Engineer: The target is a cyclic nucleotide-binding domain-containing protein from a Verrucomicrobiota bacterium.

Target sequence: MSIFDGLGDGELRKIARLFTQKLFRPGEKVFAKGDPGSEAYVVMRGQIEIHLDENSLPIASVGSGQIFGELAFLDGSPRAACAVASQASILLVIQRPAFIDLVQREPHLGMVILRNIALELSSRLRRTNTAFIAIKK

Starting minibinder sequence: NKEELLEEFAEVFATKFERLPKQARIIIEKAEEIAKKHNDEETRALGSSIISMVKQAAAQVADLYSDWKEFFKKLADDDDDDDDD

All structures and binding effects discussed here are computed, not measured.

What does I34L/A35F/H38N/V61W do to the binder?

Analyst: The modelled interaction gets much weaker. Originally, binder I34 on helix 1 touches target V103 and M111, and loop residue H38 hydrogen-bonds to that valine's backbone. Binder A35 grazes target M111, while V61 on helix 2 meets target L125. The mutant has no reliable pose. Its new aromatic rings may crowd the interface, but no single mutation can be blamed.

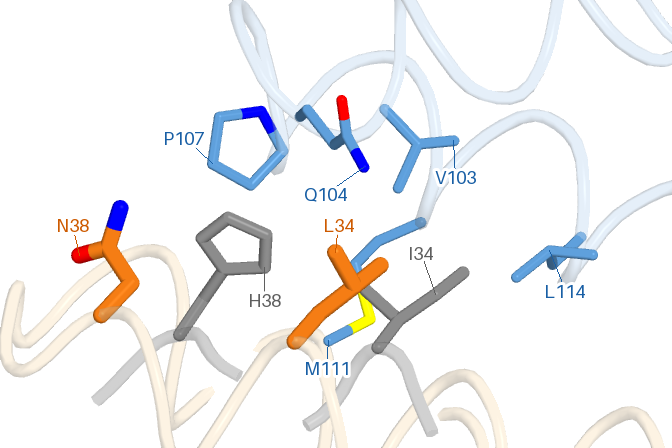
Binder I34L and H38N near target V103, P107 and M111, with old side chains gray, new ones orange and target residues blue. Throughout, dashed lines are the polar contacts of just the one model drawn; only those that persist from model to model count as bonds in the text.

Engineer: How does V12L/F17Y, on helix 1, compare with the start?

Analyst: It gives a weaker modelled interaction. In the starting design, binder V12 rests on target I59, and binder F17 on target T128. Both replacements add bulk, and tyrosine's hydroxyl can be costly to bury, but the mutant's placement is too uncertain to show a cause.

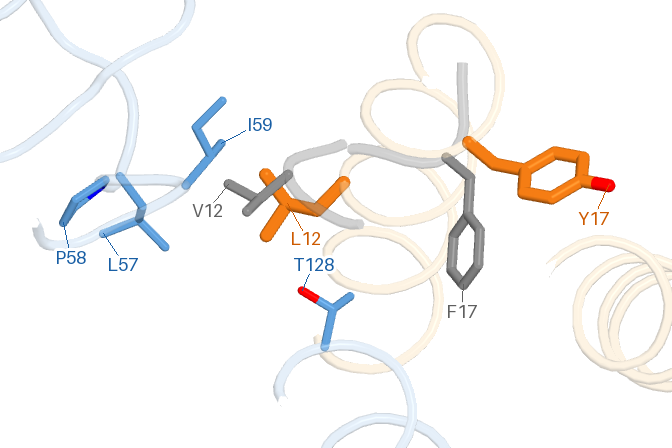
Binder V12L and F17Y with target L57, I59 and T128.

Engineer: And A24N/F71A?

Analyst: The modelled interaction weakens, so the start remains the working design. Binder F71 on helix 2 lies against target F132, I135 and K136, which alanine would struggle to reach. On helix 1, A24N puts a polar amide near hydrophobic target L121. Either could hurt, though there is no dependable pose to check.

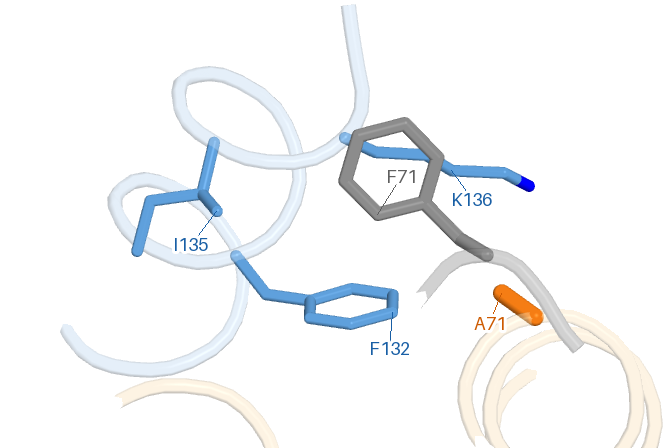
Binder F71A beside target F132, I135 and K136.

Engineer: What happens with K16R alone?

Analyst: The modelled interaction gets stronger, and this becomes the working design. On helix 1, arginine keeps lysine's packing and backbone hydrogen bond with I59 on a target strand, and also reaches target T128. Its longer, flat-ended side chain plausibly bridges the two. Elsewhere, binder F13 gains contact with target A131, and binder H38 with target V103.

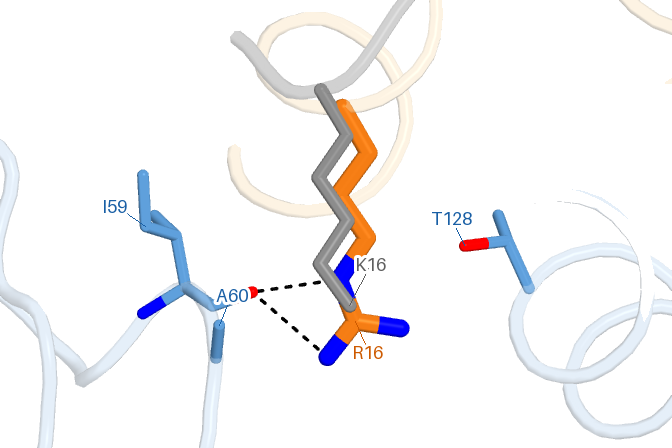
Binder K16R with target I59, A60 and T128.

Engineer: From there, what about F17I/R19I/I34L/H38R?

Analyst: That mutant is far weaker in its modelled interaction. It removes the binder's F17 ring from target T128 and replaces R19, which skims target I59, L71 and A80. It also alters binder I34 and H38, both against target V103. That patch may be sensitive to shape, but no convincing pose emerges to confirm it.

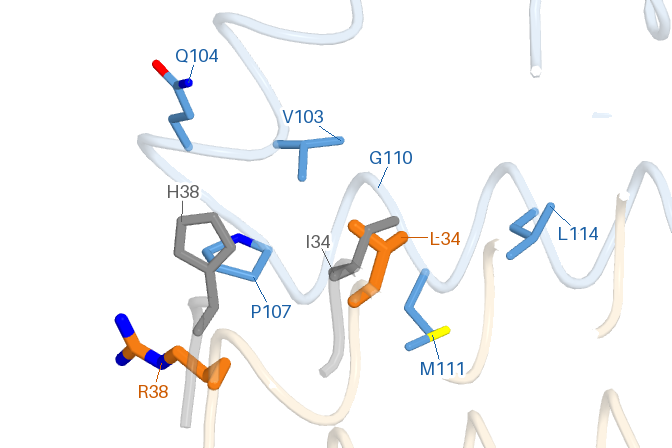
Binder I34L and H38R around target V103, Q104, P107 and M111.

Engineer: How does L5Y/F71Y fare?

Analyst: It strengthens the modelled interaction, and both mutations carry forward. Binder position 5 on helix 1 has no lasting target contact either way. Binder Y71 keeps an aromatic ring against target F132 and K136, while binder V12 loses touch with target L57. These contacts don't explain the gain.

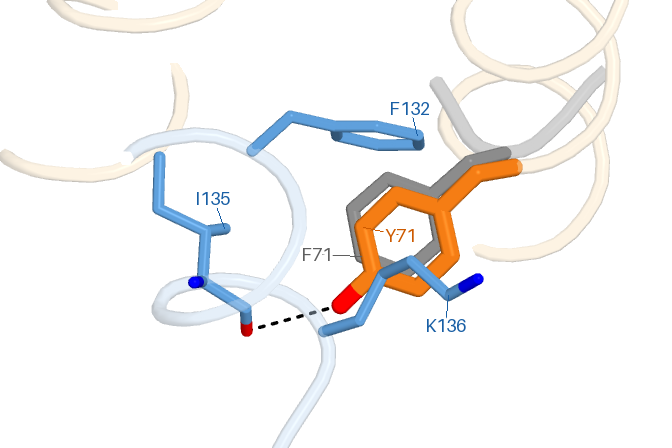
Binder F71Y next to target F132, I135 and K136.

Engineer: What does L46F do on helix 2?

Analyst: The modelled interaction becomes much weaker, so leucine stays. Both side chains sit against target M111, V112 and R115. The rigid ring may fit poorly among its present neighbours, but the unchanged contacts offer no clear reason.

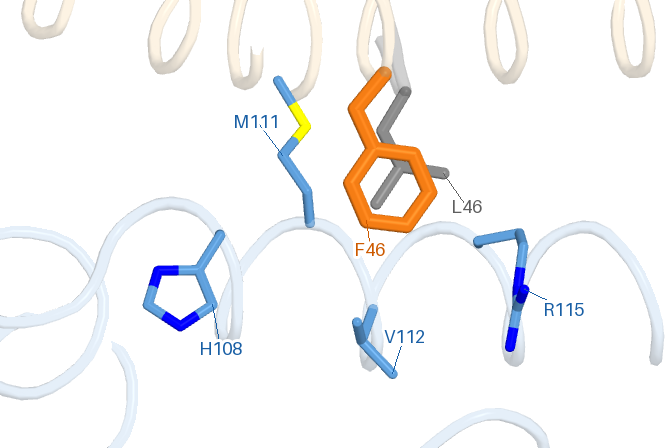
Binder L46F with target H108, M111, V112 and R115.

Engineer: And F9K/V12I/T43I/L46F?

Analyst: Together they make the modelled interaction stronger, and all four enter the working design. On helix 1, K9 still touches target I135, and I12 only brushes target P58 and I59, as valine does. On helix 2, I43 and F46 keep their predecessors' contacts, and each adds target H108. Since L46F alone is unfavorable, its effect appears to depend on context. Replacing nearby polar threonine with isoleucine may help seat the ring, though no mutant isolates that pairing.

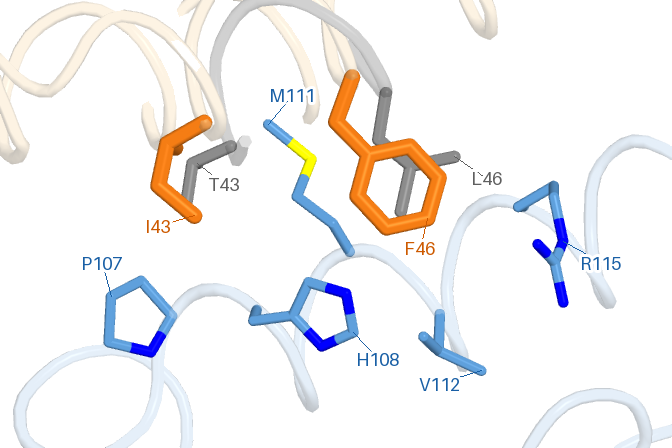
Binder T43I and L46F near target P107, H108, M111 and R115.

Engineer: What comes of I27V/K30R/V61Q/F72H?

Analyst: A weaker modelled interaction. Binder I27 on helix 1 spans target L114, I117, A118 and L121, whereas the shorter valine keeps only L114 and A118. On helix 2, H72 loses phenylalanine's contact with target F132. Binder R30 retains the hydrogen bond to target L74's backbone, and binder Q61 still meets target L125, although its neighbour Q60 no longer does. Reduced hydrophobic packing is a plausible cause.

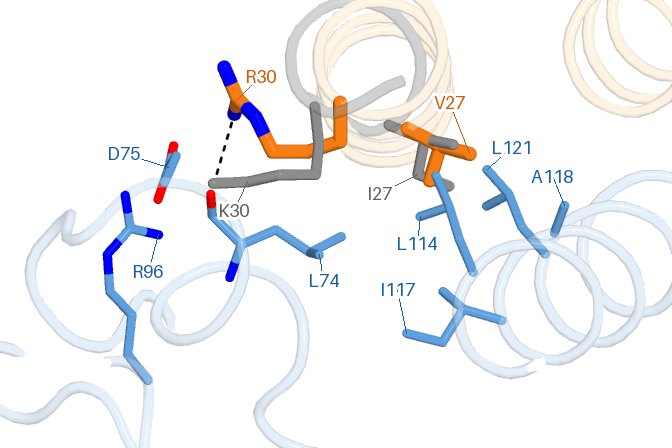
Binder I27V and K30R with target L74, R96, L114, I117 and L121.

Engineer: What about A57V, on helix 2?

Analyst: The modelled interaction grows stronger, and the working design takes it on. Alanine hardly reaches target S122 and L125, while valine settles against both and adds target L121. Its extra methyl groups probably fill spare room along that target helix. Binder Q23 also gains a hydrogen bond to target R124.

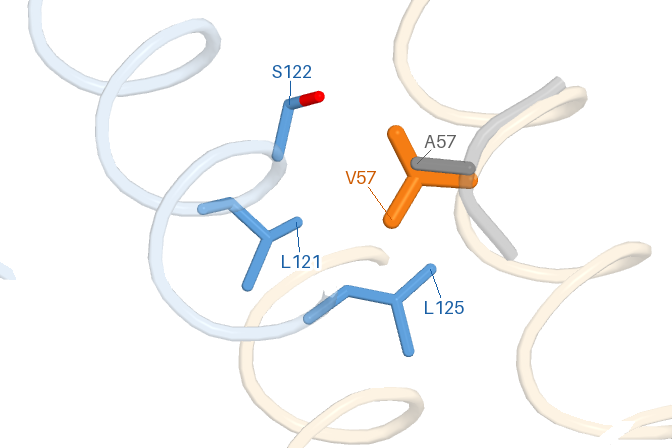
Binder A57V facing target L121, S122 and L125.

Engineer: How does K2Y/R19Q turn out?

Analyst: The modelled interaction is about the same, and neither helix 1 mutation is kept. Binder position 2 makes no steady contact before or after. Binder R19 leans on target I59, whereas glutamine just skims target L52, suggesting that this arginine's packing is dispensable.

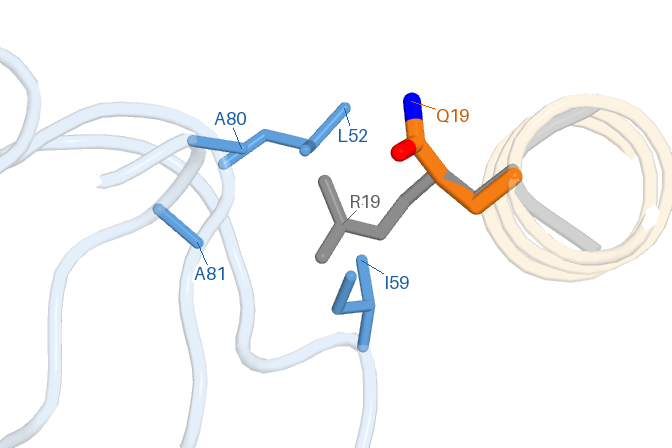
Binder R19Q near target L52, I59 and A80.

Engineer: And L20F/F46E/G47I/W68V?

Analyst: This weakens the modelled interaction. Binder E46 keeps target M111 but loses the ring's contacts with V112 and R115, and brings a charge to a largely hydrophobic patch. Hydrogen bonds to target R124 and the L74 backbone also disappear. Those losses may outweigh the added packing of binder F20 on target R124 and binder I47 on target M111. Binder V68, like tryptophan, still touches target F132.

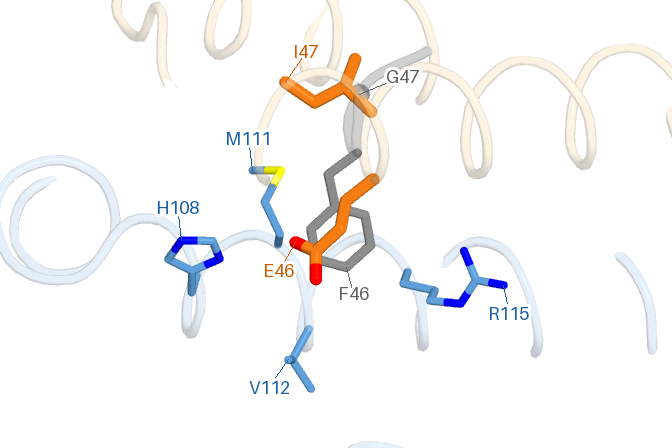
Binder F46E and G47I with target M111, V112 and R115.

Engineer: What is the effect of K2Y/Q23A?

Analyst: It leaves the modelled interaction essentially unchanged, so the working design stands. On helix 1, A23 keeps target L71 but gives up glutamine's contact with target L121 and its hydrogen bond to target R124. Binder Y2 merely grazes target I135. The hydrogen bond therefore seems to contribute little, unless the tyrosine masks its loss.

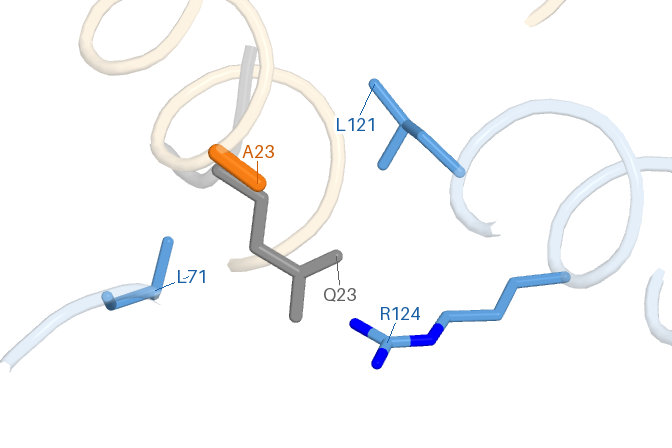
Binder Q23A beside target L71, L121 and R124.

Engineer: How about I34T/F46Y?

Analyst: The modelled interaction weakens sharply. Binder I34 and F46 both cover target M111, along with target V103 and V112 respectively. Each replacement brings a hydroxyl to this greasy surface, where it might lack a hydrogen-bond partner. That remains an inference, because the mutant cannot be placed reliably.

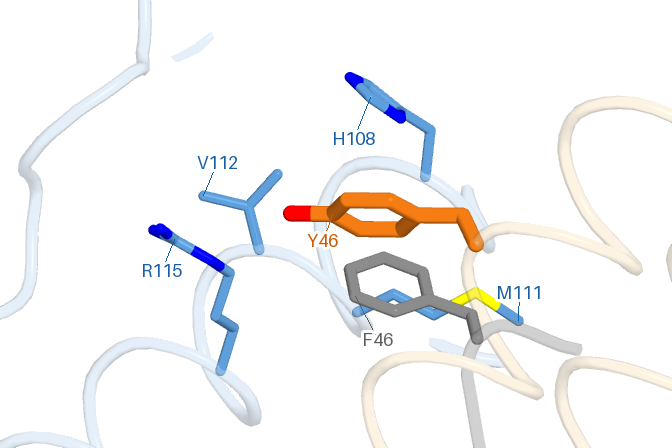
Binder F46Y with target H108, M111, V112 and R115.

Engineer: What does L6I/I50T/M53F/D67F give?

Analyst: A far weaker modelled interaction, with no trustworthy pose. On helix 2 of the working design, I50 nestles against target M111, L114 and R115, and M53 meets target L119. Binder L6 and D67 make only glancing contacts. A smaller, polar residue at 50 or a stiff ring at 53 could disturb the packing, but their effects can't be separated.

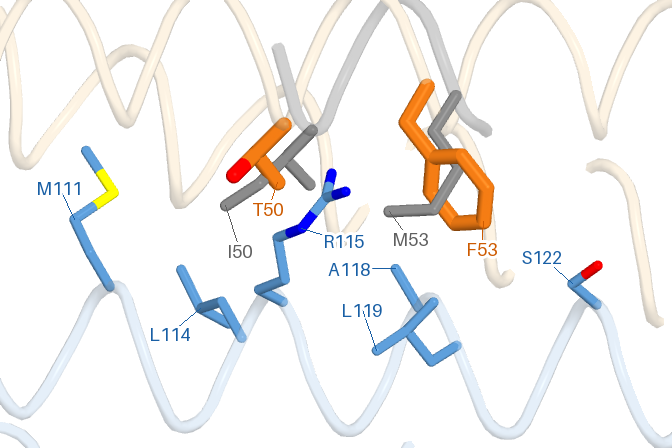
Binder I50T and M53F near target M111, L114, R115 and L119.

Engineer: And I26L/K30H/H38F/I50V?

Analyst: The modelled interaction comes out weaker. Binder L26 on helix 1 loses target L71, and binder V50 and I27 both lose target L114. Binder F38 lies against target V103 without histidine's hydrogen bond, which its ring cannot supply. A new salt bridge from binder K22 to target D75 and a hydrogen bond from binder Q23 to target E70 apparently don't compensate.

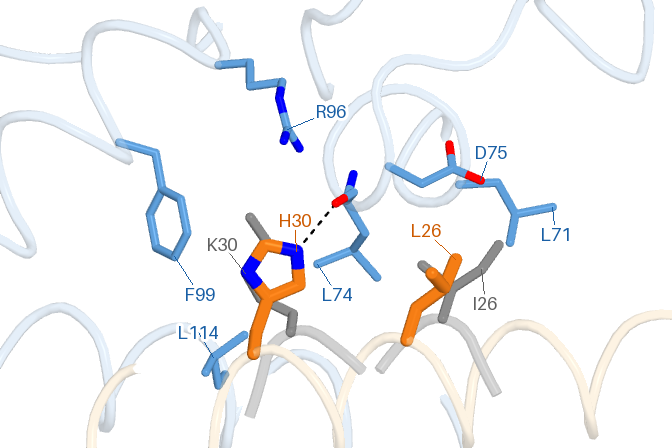
Binder I26L and K30H with target L71, L74, D75 and L114.

Engineer: What happens with A31G/I43H?

Analyst: The modelled interaction gets much weaker. Binder A31 sits lightly by target M111 and L114, and binder I43 fits against target P107, H108 and M111. Glycine may loosen helix 1, and the more polar histidine may suit isoleucine's site poorly. The mutant's pose is too uncertain to tell.

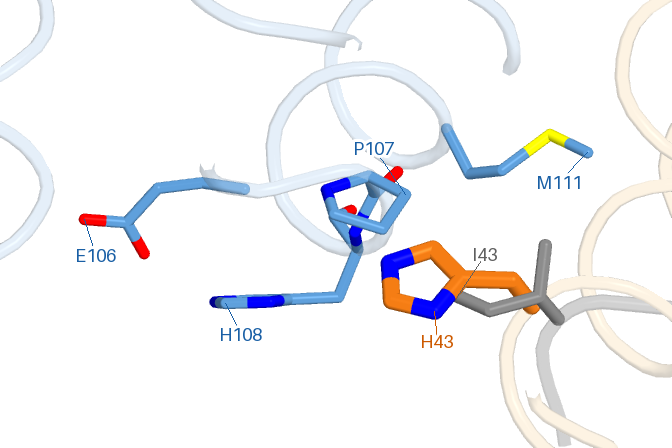
Binder I43H, laid onto the working design's pose, near target P107, H108 and M111.

Engineer: Which design is best overall?

Analyst: The one carrying L5Y/F9K/V12I/K16R/T43I/L46F/A57V/F71Y. Its modelled interaction is far stronger than the start's, and its interface is predicted with confidence.

Final sequence: NKEEYLEEKAEIFATRFERLPKQARIIIEKAEEIAKKHNDEEIRAFGSSIISMVKQVAAQVADLYSDWKEYFKKLADDDDDDDDD

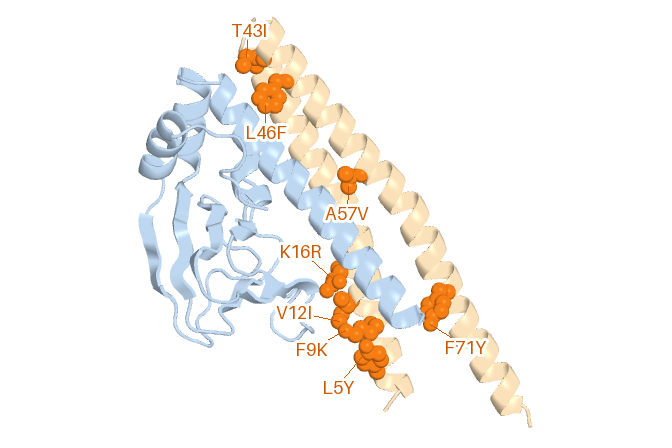
The whole final complex, with the target pale blue, the binder pale orange and side chains that differ from the start as orange spheres.

Engineer: So what does this target want from a binder?

Analyst: The predictions favor two helices presenting a closely fitted hydrophobic face. Binder I26 and I27 cover target L71, L74 and the helix face from L114 to L121. Binder I34, I43, F46 and I50 surround target M111, although F46 is favored only alongside its companion mutations. Aromatic rings at binder 13, 68, 71 and 72 gather around target F132.

The clearest individual preferences are arginine at binder 16, linking target I59 and T128, and valine at binder 57, against target L121, S122 and L125. Binder K30 and H38 supply hydrogen bonds to the target backbone, though neither is changed alone.

The predictions disfavor polar or charged replacements around target M111, shorter side chains at binder 27 and 50, and loss of the ring at binder 71, all judged from combined mutations. Binder 19 and 23 appear more tolerant, and extra polar contacts do not seem to make up for lost hydrophobic packing.